# A minibinder for a DUF6881 protein

The target is a DUF6881 domain-containing protein from Aliiroseovarius crassostreae, possibly a single domain of it. Its site combines aromatic and aliphatic side chains with polar and charged groups, spread over strands, loops and a helix.

Target sequence: MYYLKITYKQDFDSMSRVQYCEIGDGLYAMRCIEELRNGQFGCASQEHPTGTNGVVLPQGVFPEKDALWSLEGEFTAEEISRDEFYDVWVRVAVNS

Starting binder, 84 residues: RSEILLSLEKEYSPKEAELLFEALLKVVAEVDESNSVEEVREVLKYYARELGVKGVSDKSISSYAFMILHHPGFRQALEEALKQ

A model of the two together, with the target as the first chain:
Amino acid sequence: MYYLKITYKQDFDSMSRVQYCEIGDGLYAMRCIEELRNGQFGCASQEHPTGTNGVVLPQGVFPEKDALWSLEGEFTAEEISRDEFYDVWVRVAVNS
Amino acid sequence: RSEILLSLEKEYSPKEAELLFEALLKVVAEVDESNSVEEVREVLKYYARELGVKGVSDKSISSYAFMILHHPGFRQALEEALKQ
Repeated sequence: MYYLKITYKQDFDSMSRVQYCEIGDGLYAMRCIEELRNGQFGCASQEHPTGTNGVVLPQGVFPEKDALWSLEGEFTAEEISRDEFYDVWVRVAVNS
Repeated sequence: RSEILLSLEKEYSPKEAELLFEALLKVVAEVDESNSVEEVREVLKYYARELGVKGVSDKSISSYAFMILHHPGFRQALEEALKQ
């Protein structure tokens, strides 16, 4: 299991700029958080794949962590700690 | 006019942006969440070559493939544009 913060180069109203992902066993997204352009956040999970504020859990198998860095260009990605992901999740899922 | 095309016009000439946008639309019409990033990348490369897209790097091709699969907003915007 690992955690990603993905920042997208493109910045327009219908697309979130920052995406936080919890990538579980089998390389599926378990939870996600998106920062929307208006500064609001939404989140989704396996239990609630159509989440809050129009955020939907990414589907499909994610690339292996080592392969992810070769895909950067229109986005950048960084691995974050579980604690960093959890801090954002609690703020969004509990306080939004 | 699609927000994705407008965004591409910030990075590419208007001609290249339109060709790349058309390639992205063809990919979205052909692939789904059962495809791997590598499969989507190969489909996008195919359509970019078919349409004569010249100004897009292999890195950008790979990134767009990732975004089609794993950024639901990006995919949804392309799907909306495909219906027009």

All structures and binding effects here are computational predictions, with no experimental measurements behind them. Substitutions are always in the binder, and each variant is compared with the parent sequence, the best design so far.

## The first helix and the aromatic patch

Q: Binder E3 contacts the target's F12–S14 loop, E11 forms a salt bridge with target K9, and H71 rests on target Y8. Does the E3L/E11H/H71I variant enhance binding?

A: No, it is predicted to reduce binding greatly. No reliable bound arrangement emerges. Losing the salt bridge and loop hydrogen bonds may contribute, but the substitutions cannot be separated.

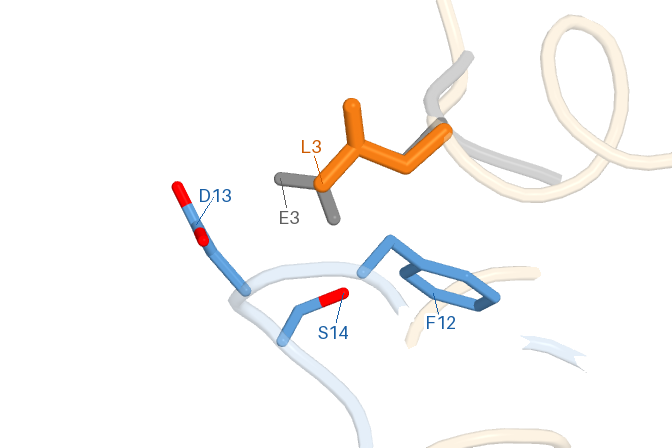
E3L laid onto the parent's pose near target F12, D13 and S14, with the old side chain gray, the new one orange and target residues blue. These views use one predicted model apiece and draw its polar contacts as dashes; the text goes by what most predictions agree on, which may be fewer bonds.

Q: Near binder E3, S7 touches target Q10 and F12, while L69 in helix 4 grazes target Q59. Would you expect E3L/S7K/L69S to help the binder engage?

A: No, it is expected to hinder engagement. L3 touches target D13 without the old hydrogen bonds, and S69 makes no lasting contact. K7 reaches target D11 and F12 but approaches R37, suggesting charge repulsion.

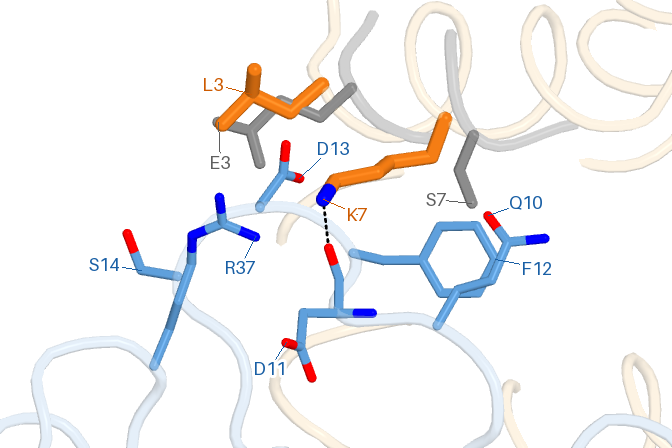
E3L and S7K beside target Q10–S14 and R37.

Q: Beside binder L69, H70 hydrogen-bonds to the backbone of target Q59 and V61, and P72 lies against target V56 and P58. Tell me whether L69Y/H70M/P72R affects binding.

A: It doesn't appear to in the model. Y69 gains hydrogen bonds to the backbone of target G60 and F62, M70 meets target C21, P58 and F62, and R72 retains target V56. These gains may offset the lost histidine bonds.

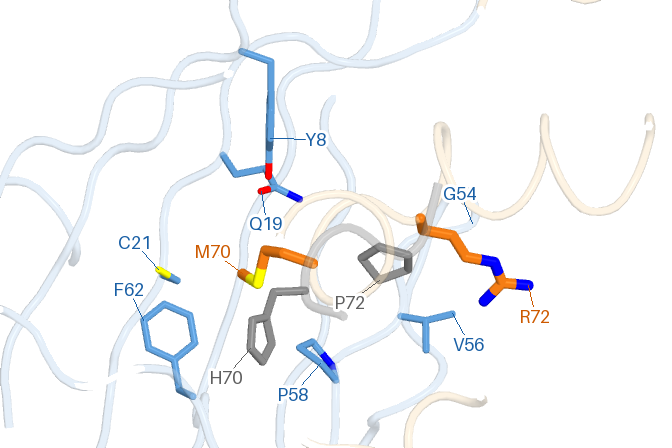
H70M and P72R near target C21, V56, P58 and F62.

Q: Binder E11 pairs with target K9, Y64 touches target E74, and F66 nestles among target I6, F62, P63, L68, L71 and F75. Would the binder bind better or worse after E11P/Y64F/F66S?

A: Far worse, by prediction, with no dependable placement on the target. Serine probably leaves the hydrophobic pocket unfilled, and proline may distort helix 1.

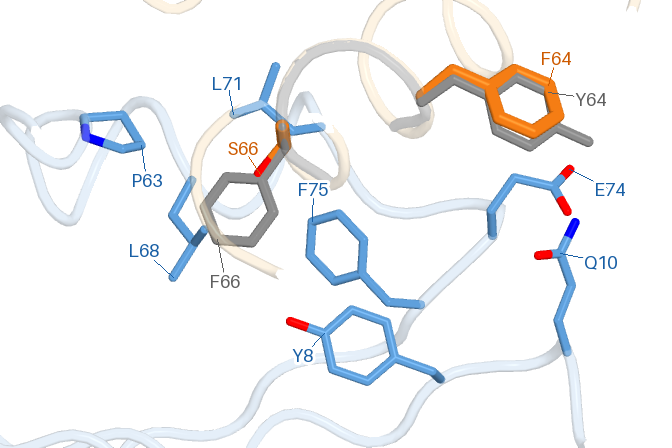
F66S and Y64F laid onto the parent's pose near target L68, L71, E74 and F75.

Q: F66L changes only the binder residue in that pocket. Rate it as positive, negative or null for affinity.

A: Negative, the model suggests. L66 keeps target P63 and F75 but loses I6, F62, L68 and L71. Leucine is hydrophobic, yet apparently too small to replace the ring.

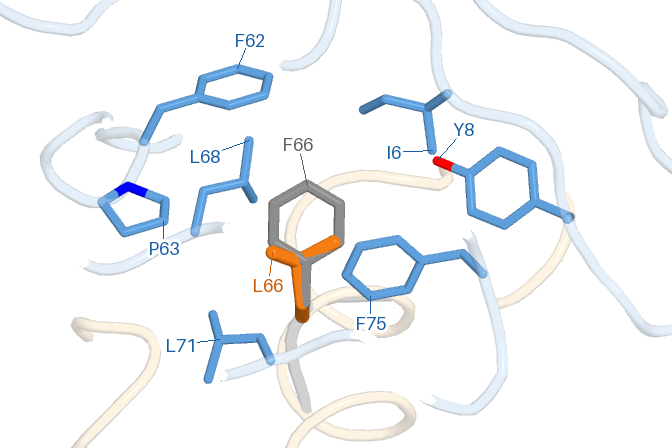
F66L among target I6, F62, P63, L68, L71 and F75.

Q: Binder K59 hydrogen-bonds to target S70's backbone, F66 occupies the pocket, and A77 has no regular partner. Does K59S/F66M/A77L enhance binding?

A: No, predicted binding falls. M66 retains the pocket contacts except target I6, S59 loses the hydrogen bond, and L77 only brushes target F12 and S14. Flexible methionine may fit less snugly, though its effect is not isolated.

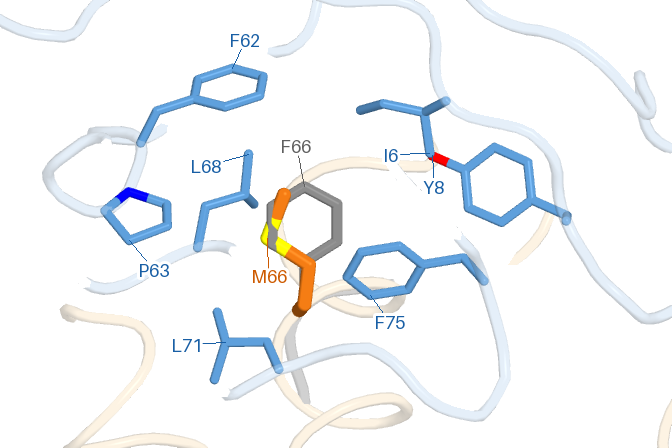
F66M among target I6, F62, P63, L68, L71 and F75.

Q: Binder E3 bonds to target D13 and S14, L8 has no steady contact, and H71, in a loop, touches target Y8. Would you expect E3Q/L8Q/H71F to help?

A: No, it is expected to hinder engagement severely. The binder docks differently: F71 meets target I6, F62, L68 and F75, while Q3 leaves its loop partners. The new phenylalanine may compete with binder F66 for the pocket.

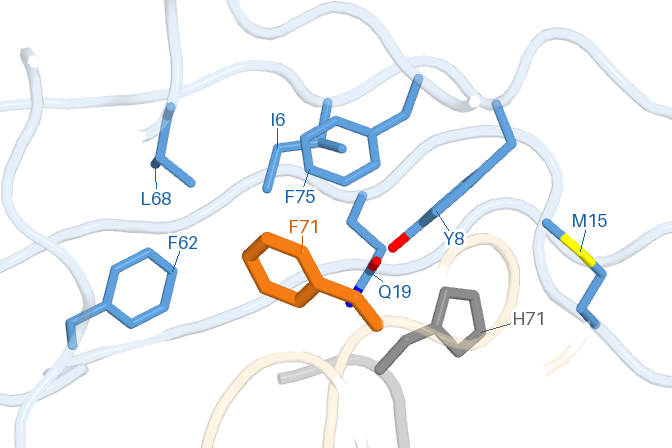
H71F with target I6, Y8, F62, L68 and F75.

Q: Binder E3 and H70 both hydrogen-bond to target loops, and M67 rests on target Y8. Tell me whether E3M/M67L/H70V affects binding.

A: It seems to: computed binding weakens sharply. M3 touches target D13, L67 keeps target Y8, and V70 retains only target F62. Removing hydrogen bonds in two places without replacements is a plausible cause.

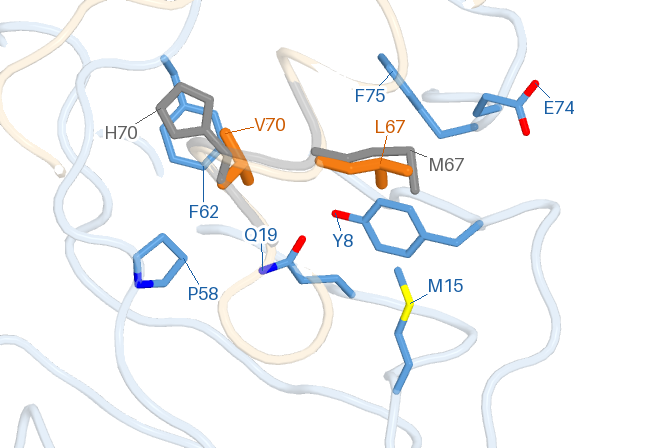
H70V and M67L near target Y8, Q19, P58 and F62.

## The target's loops

Q: Binder G73, in helix 5, has no steady target contact. Would the binder bind better or worse after G73N?

A: Worse, according to the prediction. N73 adds a hydrogen bond to target S14's backbone, so the contacts do not explain the decline.

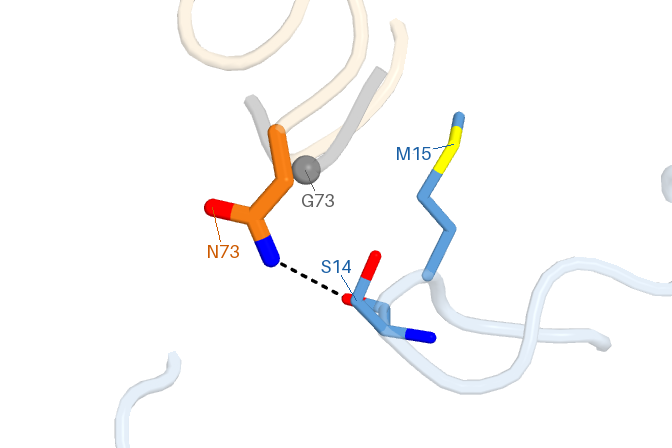
G73N beside target S14 and M15.

Q: Binder S7, in helix 1, lies against target Q10 and F12. Rate S7D as positive, negative or null for affinity.

A: Positive, by prediction, and S7D joins the parent sequence. D7 keeps both contacts, and binder I4 gains target M15. That explains little, although a negative charge may suit a position where lysine approached target R37.

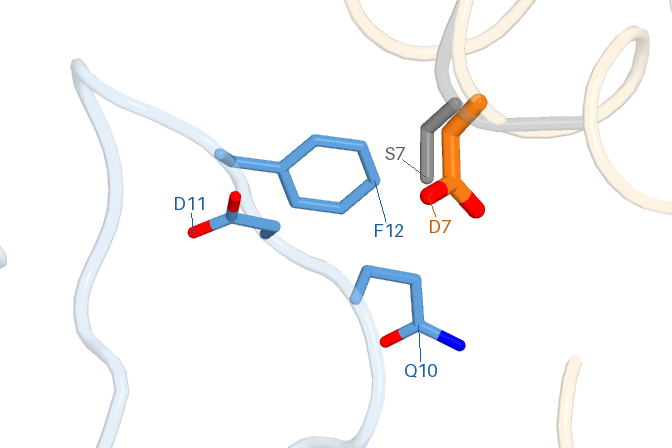
S7D beside target Q10, D11 and F12.

Q: Binder G73 now grazes target M15. Does G73K enhance binding?

A: No, predicted binding is essentially unaltered, and glycine stays. K73 touches target M15, forms a salt bridge with E34 and bonds to G54's backbone. The cost of ordering and desolvating lysine may cancel these gains.

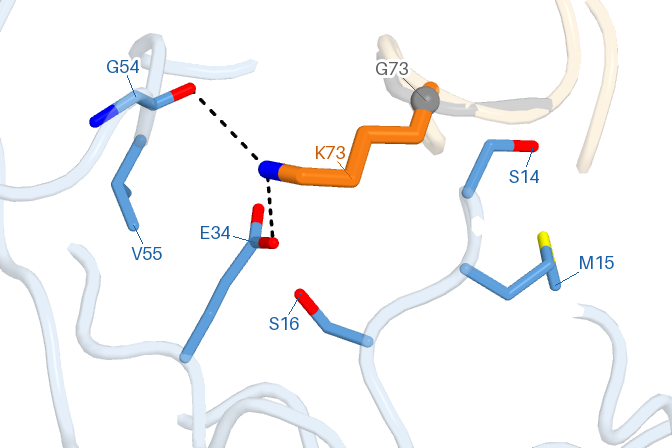
G73K with target M15, E34 and G54.

Q: Binder E33 touches target Q59, L69 grazes it, and P72 sits on target V56 and P58. Would you expect E33R/L69H/P72K to help?

A: No, modelled engagement suffers. R33 and H69 make only glancing contacts, and K72 loses target P58. Proline's compact ring may suit that nonpolar surface better, but any of the three could be responsible.

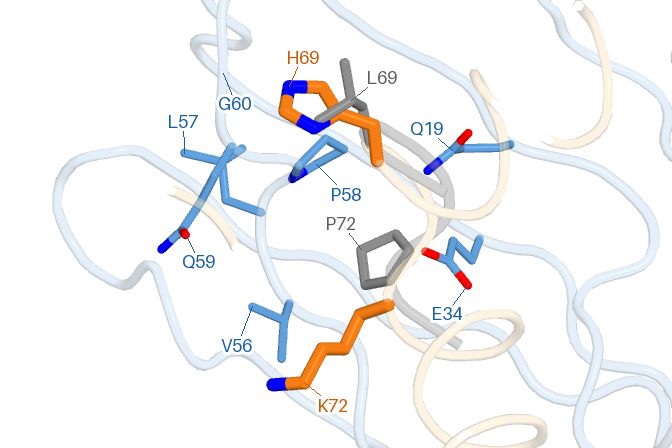
P72K and L69H near target V56, P58, Q59 and G60.

Q: Binder E3 bonds to the target's F12–S14 loop close to acidic D13, loop residue E33 touches target Q59, and Q76 has no regular partner. Tell me whether E3D/E33P/Q76R affects binding.

A: It seems to: predicted binding improves, and all three enter the parent sequence. D3 keeps only target F12, P33 retains target Q59, and R76 bonds to target G54's backbone. Binder H71 also gains a bond to target S16. The new bonds or a stiffer binder loop could account for the gain.

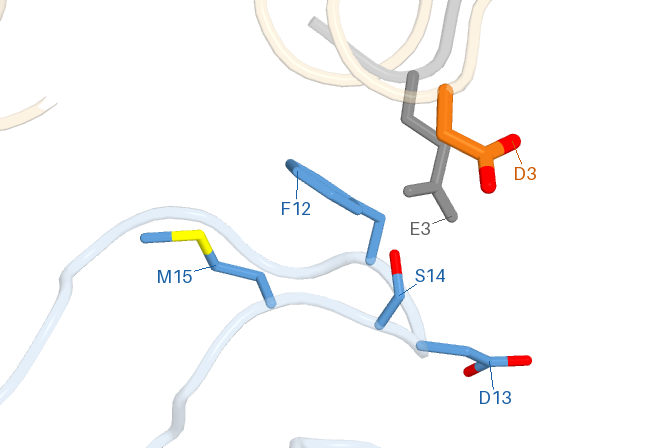
E3D beside target F12, D13, S14 and M15.

## The site's edges and helix 4

Q: Binder S60 hydrogen-bonds to target E74, whereas V43 and L82 make no lasting target contact. Would the binder bind better or worse after V43L/S60L/L82A?

A: Worse, the model indicates. L60 loses target E74, and binder E11 loses its salt bridge to target K9. A hydroxyl probably suits this acidic edge better, though the other substitutions could disturb the binder's fold.

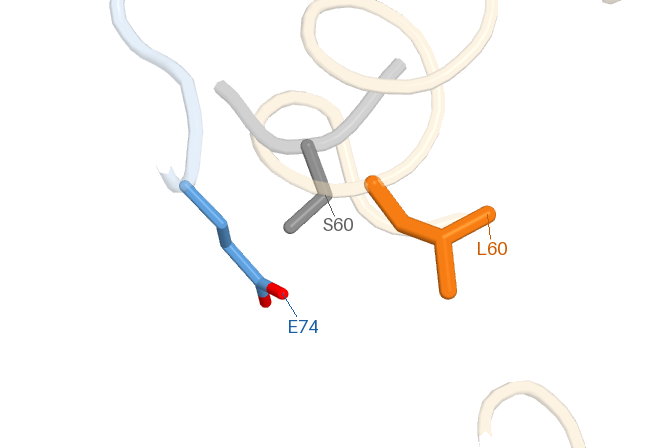
S60L beside target E74.

Q: Binder D3 touches only target F12. Rate the reversal D3E as positive, negative or null for affinity.

A: Null, by prediction, so D3 stays. E3 regains hydrogen bonds to target D13 and S14 without evident benefit. This suggests the earlier gain came mainly from E33P, Q76R or both.

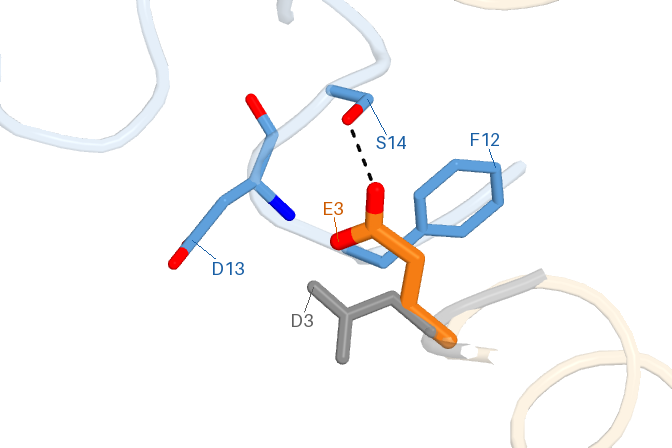
D3E beside target F12, D13 and S14.

Q: Binder S62, in helix 4, rests against target L71. Does S62G enhance binding?

A: No, computed binding is about the same, and serine stays. G62 only skims target L71, while binder S63 gains contact with target G73. The side chain at 62 seems to contribute little.

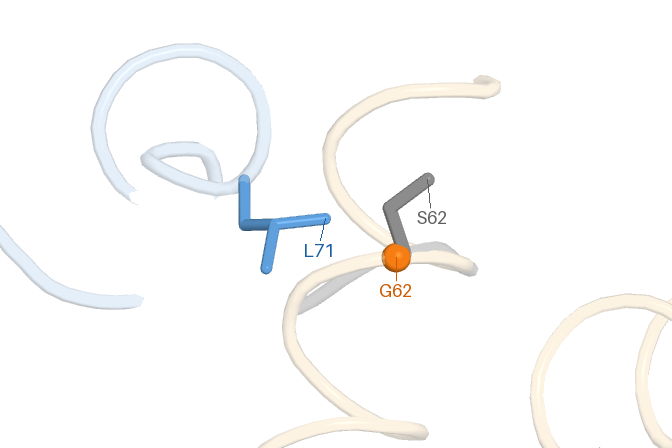
S62G beside target L71.

Q: Binder S63 hydrogen-bonds to the backbone of target L71, G73 and E74. Would you expect S63E to help?

A: No, it is predicted to hinder engagement greatly. E63 bonds to the backbone of target E72 and E74 but brings its charge near E74's. Binder S60 loses its hydrogen bond and E11 its salt bridge. Crowding and repulsion probably unsettle this edge.

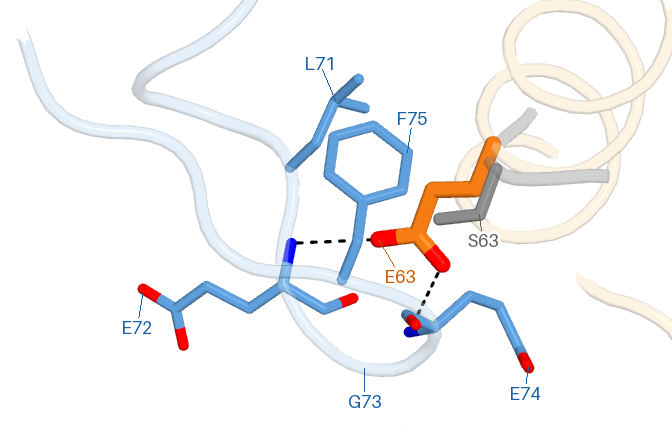
S63E against target L71–F75.

Q: Binder G73 has no steady contact in the current parent sequence, which includes R76. Tell me whether G73K affects binding here.

A: It seems to: predicted binding weakens. K73 again bonds to target E34 and G54, and touches L36, but binder H71 loses its bond to target S16. That loss, or repulsion from binder R76, may explain why a previously neutral substitution now carries a cost.

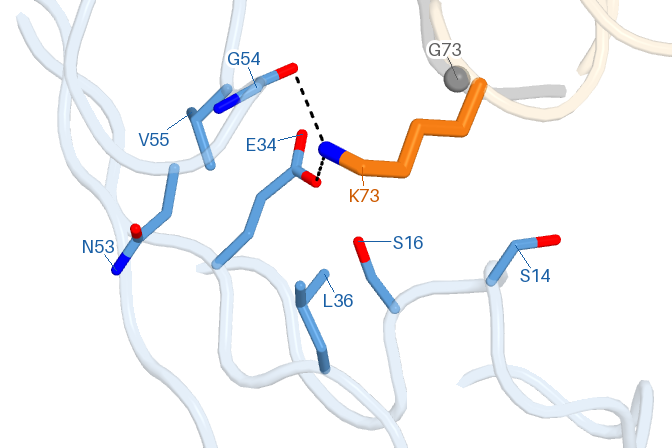
G73K with target S16, E34, L36 and G54.

Q: Binder M67, in helix 4, now contacts target Y8, Q10 and F75. Would the binder bind better or worse after M67L?

A: Worse, as modelled. L67 keeps those partners and adds target M15 and E74, but binder S60, S62 and S63 each lose some packing. Branched leucine may nudge the helix out of its seat.

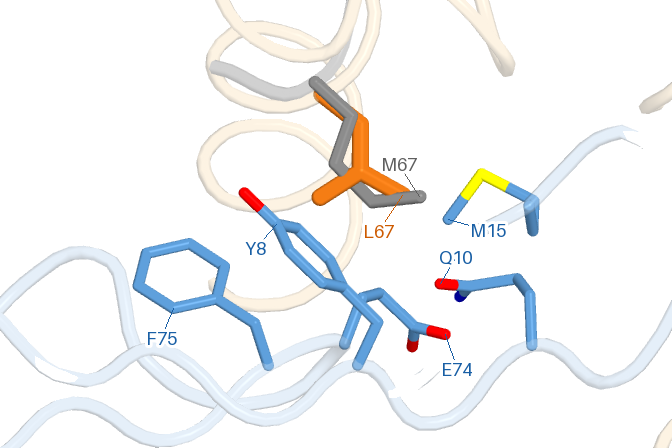
M67L among target Y8, Q10, M15, E74 and F75.

## The whole interface

The best design carries E3D, S7D, E33P and Q76R, and is predicted to bind far better than the start, with a confidently modelled interface.

Final sequence: RSDILLDLEKEYSPKEAELLFEALLKVVAEVDPSNSVEEVREVLKYYARELGVKGVSDKSISSYAFMILHHPGFRRALEEALKQ

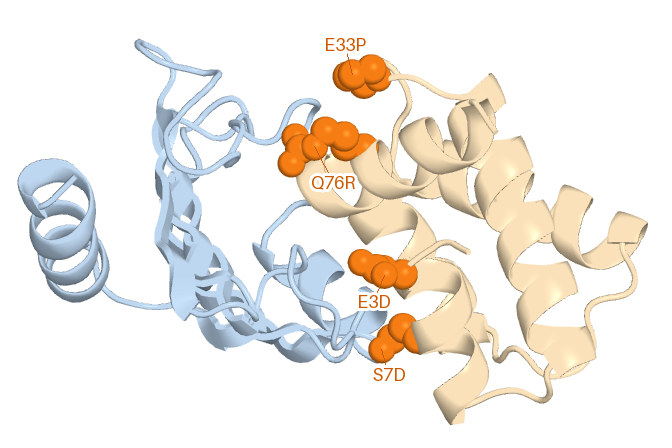
The final complex, with the target pale blue, the binder pale orange and side chains that differ from the start as orange spheres.

The predictions favor an interface built on binder helix 4: phenylalanine at 66 for the hydrophobic pocket, unbranched methionine at 67, and small hydroxyl side chains at 63 and probably 60, beside target E74. Histidines at binder 70 and 71 combine packing with hydrogen bonds, although methionine at 70 is tolerated alongside Y69 and R72. Around this core, they favor aspartate at 7 and the combination of P33 and R76, with either acidic residue at 3.

They disfavor leucine at binder 66 or 67, glutamate at 63, and possibly a competing phenylalanine at 71. Glycine is best kept at 73, where added contacts bring no predicted gain.